# Side-chain substitutions in a minibinder against a chemotaxis protein

A largely helical site on a chemotaxis protein from Acidobacteriota poses a problem of mixed chemistry. Valine, leucine, isoleucine and aromatic side chains lie among charged and polar groups, so a binder must cover nonpolar surface without stranding those groups away from water or a partner.

Target sequence: MCLAFSANAQRRKTTSKRTTRPAAATRTINSAEIKSGADKVSTQIKNLSKFIYNLGGVSRVIEDLDREIAARKASPNAPELNAKIKRDVITSIKNLRAGLVALEIEFRTKPALRNYLFQIQGISDMSGIAEDQATAGRLSESGKTLLLVVEKLSDTLVAMP

Starting minibinder, 63 residues: SFNSPAPNSALSSLAAAVYQYLRNRGLEDDEDAIQELLSYFDEEQARKLRRKIRAVKAAARAQ

In silico complex, binder last:
């Protein structure tokens, strides 16, 4: 009669219940990090999307003011207003870039997020290109480059569970 | 990192530029024209920008 089989079953039960399963604990920690990473990706998509839309509005105002300056219909301070608006756009892009750089570093360095690095890598460099384009006065091209960042972030989010 | 599409100083400069545009066309009291311009911004930015345009307008008329 198989009392020895009962000992094996009890031993399995004891081992299973007394020791934390490292794979289950690791999967739980990874799941929390993945959820946190996905939330950050989603937040960046929202921030970039709103910025790109507003950049269109800002660009329209800049173009209208530039036309008035060229036609000598603008107030004497209009060129200074234009310059300030352009600098503030560049500052906003720098702030967005700082968040994107931090996000790419997080995906590169956290084990749970590294599985999605292929999808997200390059957003730091692309945001640098967008900043350079804006600094050169090419706001439309800058917005297009930021839209490509949104596309990479969206692909990253789709790849995550 | 909240959307900071434009810092507060940027909104002030932008509001001044919008007010000049509207005033040059006699539209600074035309609420439909103002709303049309604001439609190029998201709702939060449009609300902030409208408030700053009103402040610029008030300051200009107090002179």

All structures and outcomes here are computed; none of these binders has been made or assayed.

At the start, binder helix 1 sets L14 and V18 against target V61, and A16 against target L81. Y40, in binder helix 2, meets target R60, while F41 and D42 in the following loop engage target N54. Each candidate is built from and compared with the template, the best design so far.

## Candidate 1: P5V, Y40L and F41Y

With P5V, Y40L and F41Y, the modelled interface deteriorates sharply. In the template, binder P5 rests on target F51, Y40 hydrogen-bonds to target R60, and F41 covers target N54, G57 and V58. The candidate has no reliable predicted placement, so its contacts are unknown and no single substitution can be blamed.

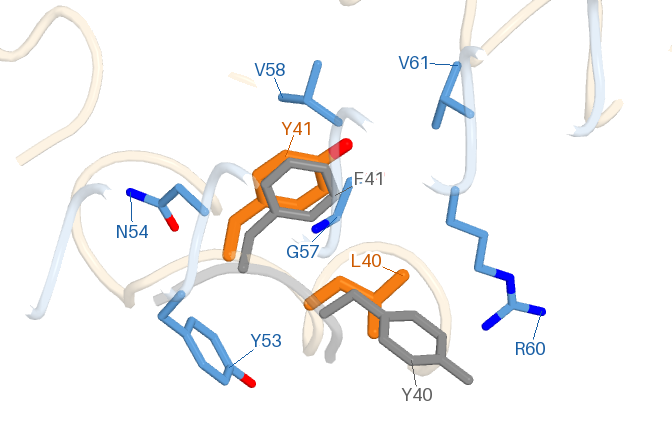
F41Y and Y40L, with old side chains in gray, new ones in orange, and target residues including N54, G57 and R60 in blue. The close-ups each come from a single predicted structure, whose polar contacts are dashed; the text counts only contacts that most of the models share.

## Candidate 2: N24K and Y40V

Pairing N24K with Y40V makes the modelled interface much worse. Binder N24, in helix 1, originally hydrogen-bonds to target E68 and the K73 backbone. Lysine may not reproduce that geometry, and valine lacks the reach and hydroxyl of tyrosine, but no dependable complex emerges to support either explanation.

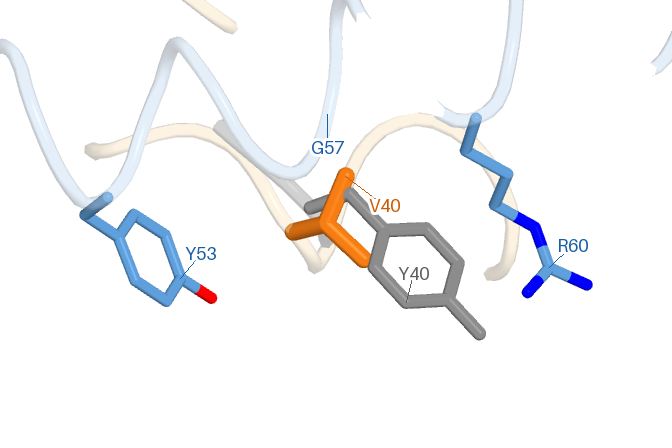
Y40V, overlaid on the template's pose near target Y53, G57 and R60.

## Candidate 3: F2A, P5Y and S13A

The substitutions F2A, P5Y and S13A bring a large deterioration, leaving the binder's modelled position uncertain. Beforehand, binder F2 only brushes target N47, S13 grazes target L81, K84 and I85, and P5 lies on target F51. Removing proline could alter the start of helix 1, although these modest contacts do not explain so large a loss.

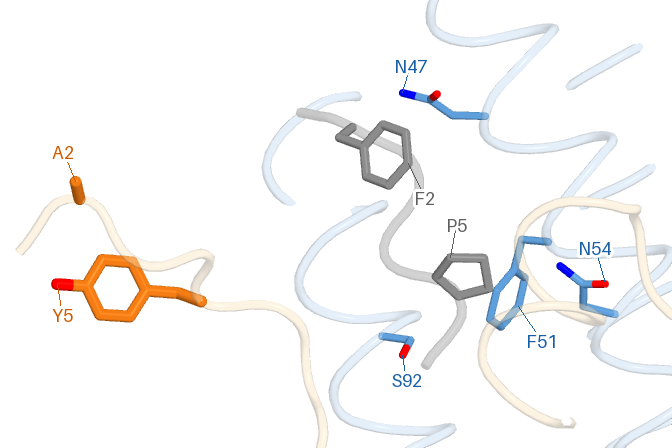
P5Y and F2A, superimposed on the template's pose with target N47, F51, N54 and S92.

## Candidate 4: A10H and Y21M

With A10H and Y21M, both in helix 1, the modelled interface improves greatly. Binder Y21 lies against target D64, whereas M21 reaches target V61, L65 and E68 as well. Flexible, nonpolar methionine plausibly fits this patch of aliphatic groups and acidic side-chain stems better than a rigid ring.

Binder H10 only skims target D88, where alanine sat more closely. The binder also shifts, so methionine cannot take sole credit. This candidate becomes the template.

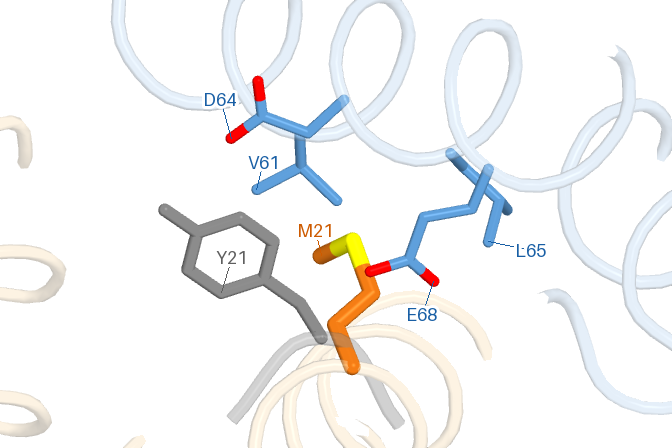
Y21M beside target V61, D64, L65 and E68.

## Candidate 5: A17L and M21R

A17L and M21R together cause a steep deterioration of the modelled interface. In helix 1, L17 settles on target V61 and L65, which alanine scarcely reaches. Binder R21 forms salt bridges with target D64 and E68 and a hydrogen bond to the V61 backbone, but gives up methionine's packing, including that on target L65.

Exposed salt bridges may not repay the loss of nonpolar contact, or leucine may crowd the helix. Complementary charges alone do not guarantee a better design.

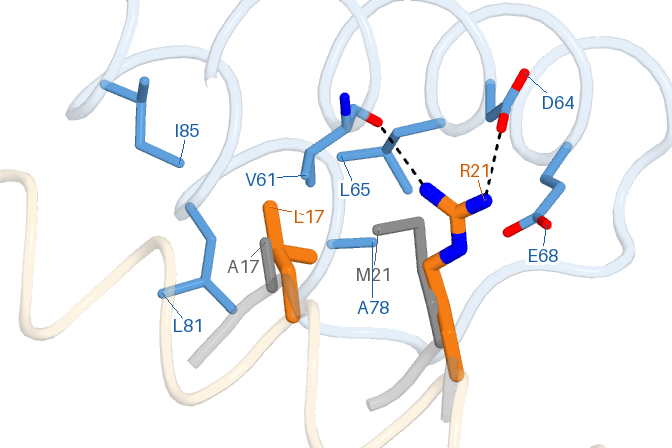
M21R and A17L among target residues including V61, D64, L65 and E68.

## Candidate 6: P5A and M21R

When P5A accompanies M21R, the modelled interface deteriorates severely, and no trustworthy arrangement is predicted. Binder P5 has no stable target contact in this template, while M21 covers the patch around target L65. Two poor results sharing M21R cast suspicion on arginine, though neither isolates it.

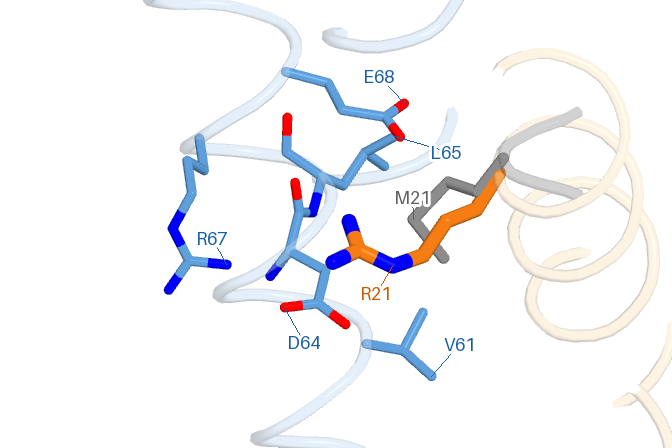
M21R, placed on the template's pose near target V61, D64, L65 and E68.

## Candidate 7: A16I and Y40R

Introducing A16I and Y40R improves the modelled interface. Binder I16 keeps alanine's contact with target L81 and offers it more nonpolar surface. R40 lies along target R60, as tyrosine does, despite bringing positive charges together.

The binder shifts, and its E36 gains a salt bridge to target R60, which may offset the repulsion. Binder H10 gains a backbone hydrogen bond to target D88, while binder R25 loses its salt bridge to target E68. Both substitutions are carried forward.

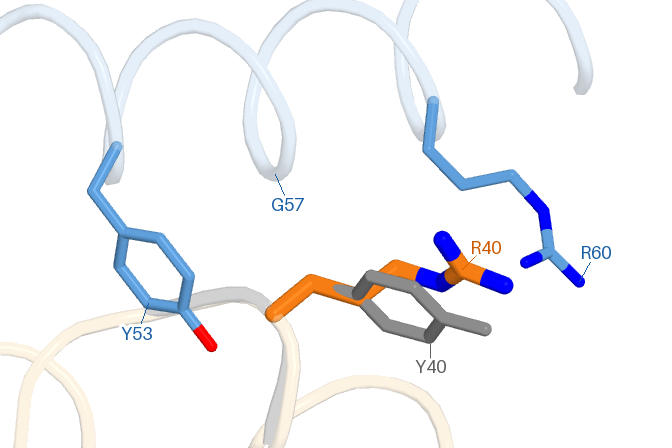
Y40R with target Y53, G57 and R60.

## Candidate 8: P5A, H10Q and S13Y

Combining P5A, H10Q and S13Y leaves the modelled interface far poorer. In the template, H10 contacts target D88, S13 lies against target K84, and P5 has no lasting partner. Tyrosine may be too bulky for serine's place on helix 1, but the candidate's placement is too uncertain to tell.

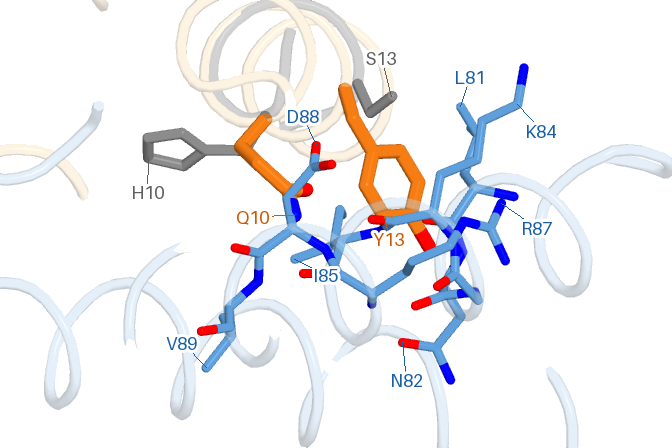
H10Q and S13Y, overlaid on the template's pose near target L81, K84, I85 and D88.

## Candidate 9: S9A, E36A and R40L

S9A, E36A and R40L produce a major deterioration, with no convincing modelled complex. Binder S9 hardly meets target D88, but E36 and R40, in helix 2, both engage target R60. Alanine cannot keep the salt bridge, a plausible cost that remains entangled with the other changes.

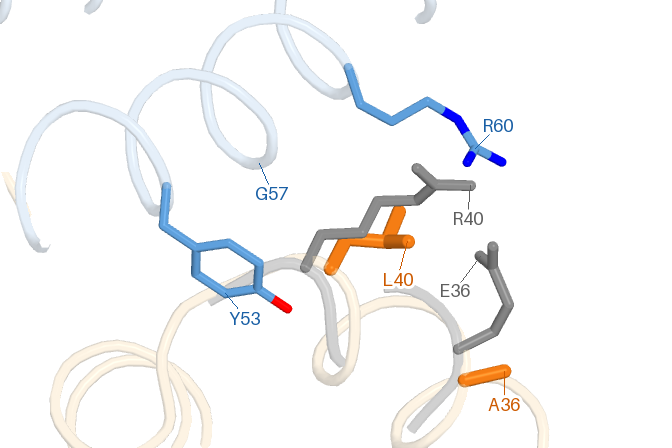
R40L and E36A, superimposed on the template's pose beside target Y53, G57 and R60.

## Candidate 10: I16K and Q45D

With I16K and Q45D, the modelled interface deteriorates. Binder K16 still touches target L81, and D45, in helix 3, replaces glutamine's packing on target N54 with a hydrogen bond. Target K50 even gains a contact with binder D42 and a salt bridge with binder E44. These contacts do not account for the decline, although charged lysine may suit a leucine neighbour less well than isoleucine does.

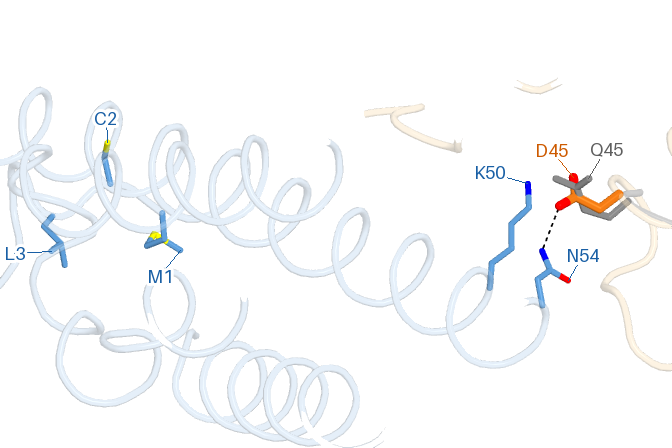
Q45D with target residues including K50 and N54.

## Candidate 11: S13N and F41Y

Under S13N and F41Y, the modelled interface worsens greatly and the binder finds no reliable position. In the template, S13 meets target K84 and F41 lies over target G57, between N54 and V58. Glycine lets a ring approach the helix closely, perhaps leaving little room for tyrosine's hydroxyl. Asparagine may also contribute to the loss.

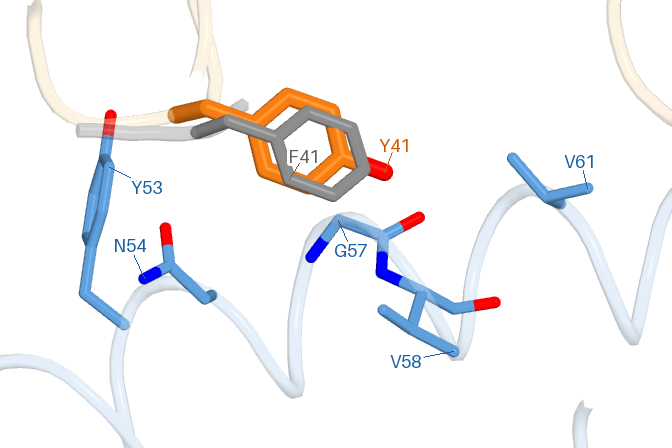
F41Y, placed on the template's pose near target N54, G57, V58 and V61.

## Candidate 12: S1E and F41A

The pair S1E and F41A makes the modelled interface deteriorate heavily, again without a credible placement. Binder S1 has no persistent target contact, so the likelier cause is removal of the F41 ring: a methyl group cannot cover the same surface across target N54, G57 and V58.

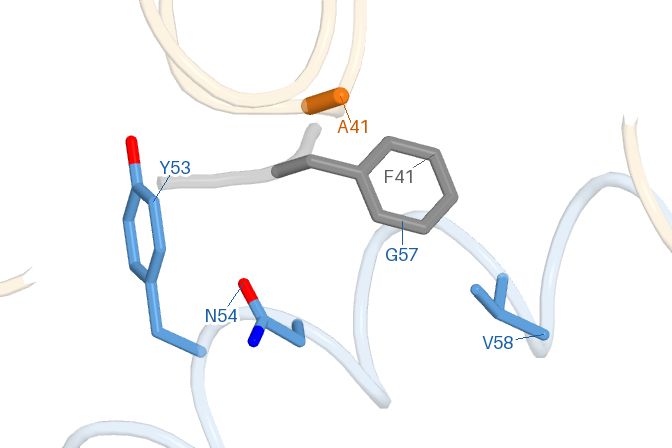
F41A beside target Y53, N54, G57 and V58.

## Candidate 13: S9E, N24F and D42E

After S9E, N24F and D42E, the modelled interface is far worse. Phenylalanine cannot make the side-chain hydrogen bonds of binder N24 to target S75 and the K73 backbone. Lengthening binder D42 may disturb its hydrogen bonds to target N54, and E9 would put an acid near target D88. These remain inferences, since the new complex is poorly defined.

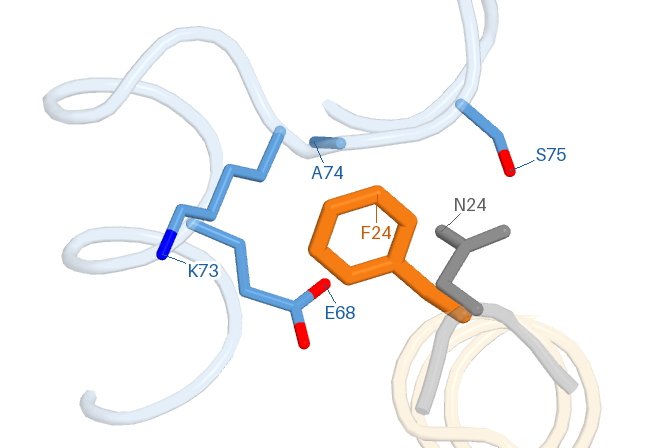
N24F, overlaid on the template's pose with target E68, K73, A74 and S75.

## Candidate 14: P7W, H10V and L37I

P7W, H10V and L37I yield a large improvement in the modelled interface. Binder P7, early in helix 1, has no steady partner, whereas W7 spreads across target F51, N54 and V58 and makes a backbone hydrogen bond to target S92. Binder V10 loses histidine's backbone hydrogen bond but stays against target D88 and adds V58 and V89. Together they appear to cover nonpolar surface spanning two target helices.

Nearby, binder A6 gains contact with target T91, and S9 hydrogen-bonds to target K84 and D88. There are losses too: binder I37 only grazes target V61, where leucine packed, M21 leaves that same valine, and binder S39 loses its backbone hydrogen bond to target Y53. All three substitutions enter the template, their separate contributions unresolved.

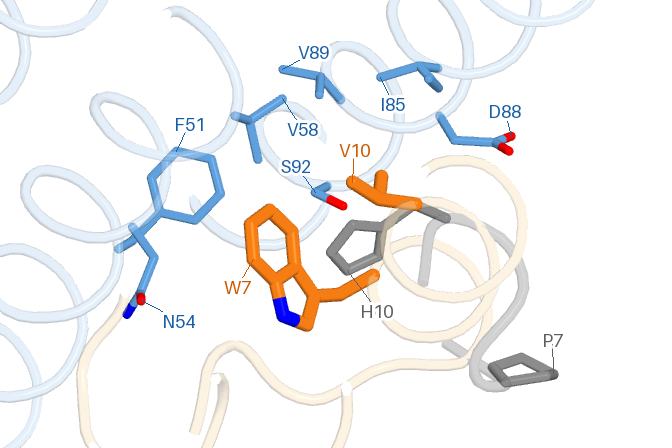
H10V and P7W among target residues including F51, V58, D88, V89 and S92.

## Candidate 15: F41Y and D42V

With F41Y and D42V, the modelled interface deteriorates sharply. Binder Y41 retains target N54 and G57 but loses phenylalanine's contacts with V58 and V61. Binder V42 still meets target Y53, without aspartate's hydrogen bonds to N54. Farther away, binder A17 gains target L81, but L14 loses target I85, and Q20 and N24 lose target S75.

Every candidate containing F41Y fares much worse, which suggests a preference for an unsubstituted ring, although the substitution never appears alone.

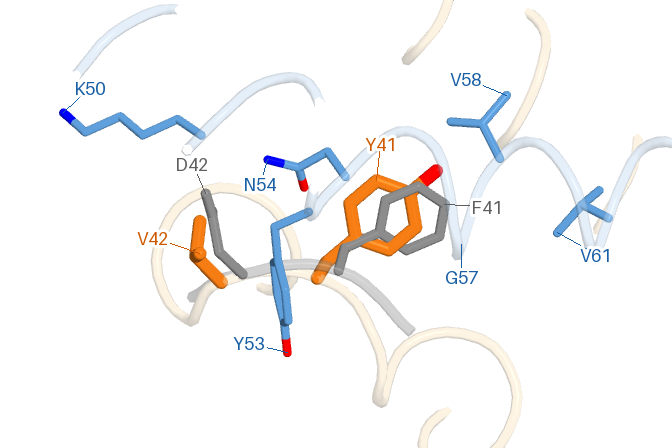
F41Y and D42V near target Y53, N54, G57, V58 and V61.

## Candidate 16: V10A and Q20E

V10A and Q20E leave the modelled interface essentially unchanged. Binder A10 trades valine's packing for a backbone hydrogen bond to target D88. Binder E20, like glutamine, rests on target S75 and hydrogen-bonds to N77. Valine therefore seems dispensable here, unless the two effects cancel. The template is retained.

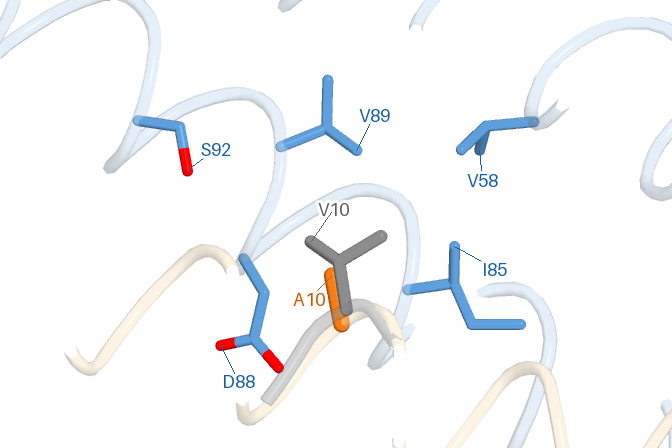
V10A with target V58, I85, D88, V89 and S92.

## The resulting design

Candidate 14 is the best overall, with a confidently predicted interface that is far better than the starting one. Relative to the start, it carries P7W, A10V, A16I, Y21M, L37I and Y40R.

Final sequence: SFNSPAWNSVLSSLAIAVYQMLRNRGLEDDEDAIQEILSRFDEEQARKLRRKIRAVKAAARAQ

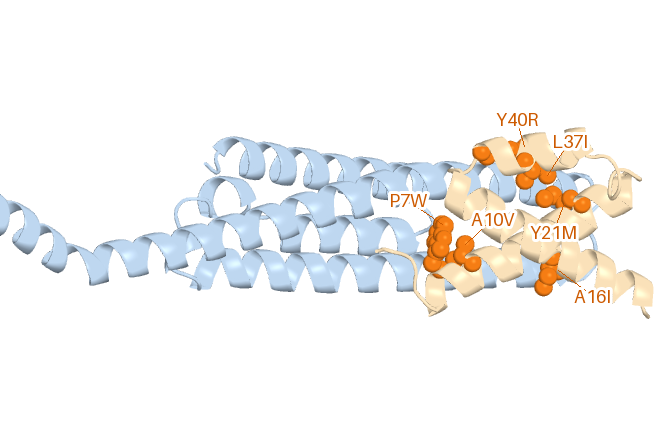
The final complex, with the target pale blue, the binder pale orange and side chains that differ from the start as orange spheres.

## What this target wants from a binder

The predictions favor a nonpolar face along binder helix 1: a large aromatic at position 7 against target F51 and V58, aliphatic residues at 14 and 18 around target V61, isoleucine at 16 on target L81, and methionine at 21 beside target L65. Position 10 appears to accept valine or alanine. In the loop after helix 2, phenylalanine is favored at 41, over target G57.

Around this core, the favored designs supply polar partners: binder S9 for target K84 and D88, glutamine or glutamate at 20 for target N77, N24 for the target's K73–S75 loop, and D42 for target N54. Binder E36 pairs with target R60, and R40 with target D64.

The predictions argue against tyrosine or alanine at binder position 41, arginine at 21 and, less strongly, lysine at 16. They also discourage enlarging S13 or replacing N24, E36 or D42. Because each candidate combines substitutions, these preferences are inferences, best supported at positions 21 and 41, where different combinations point the same way.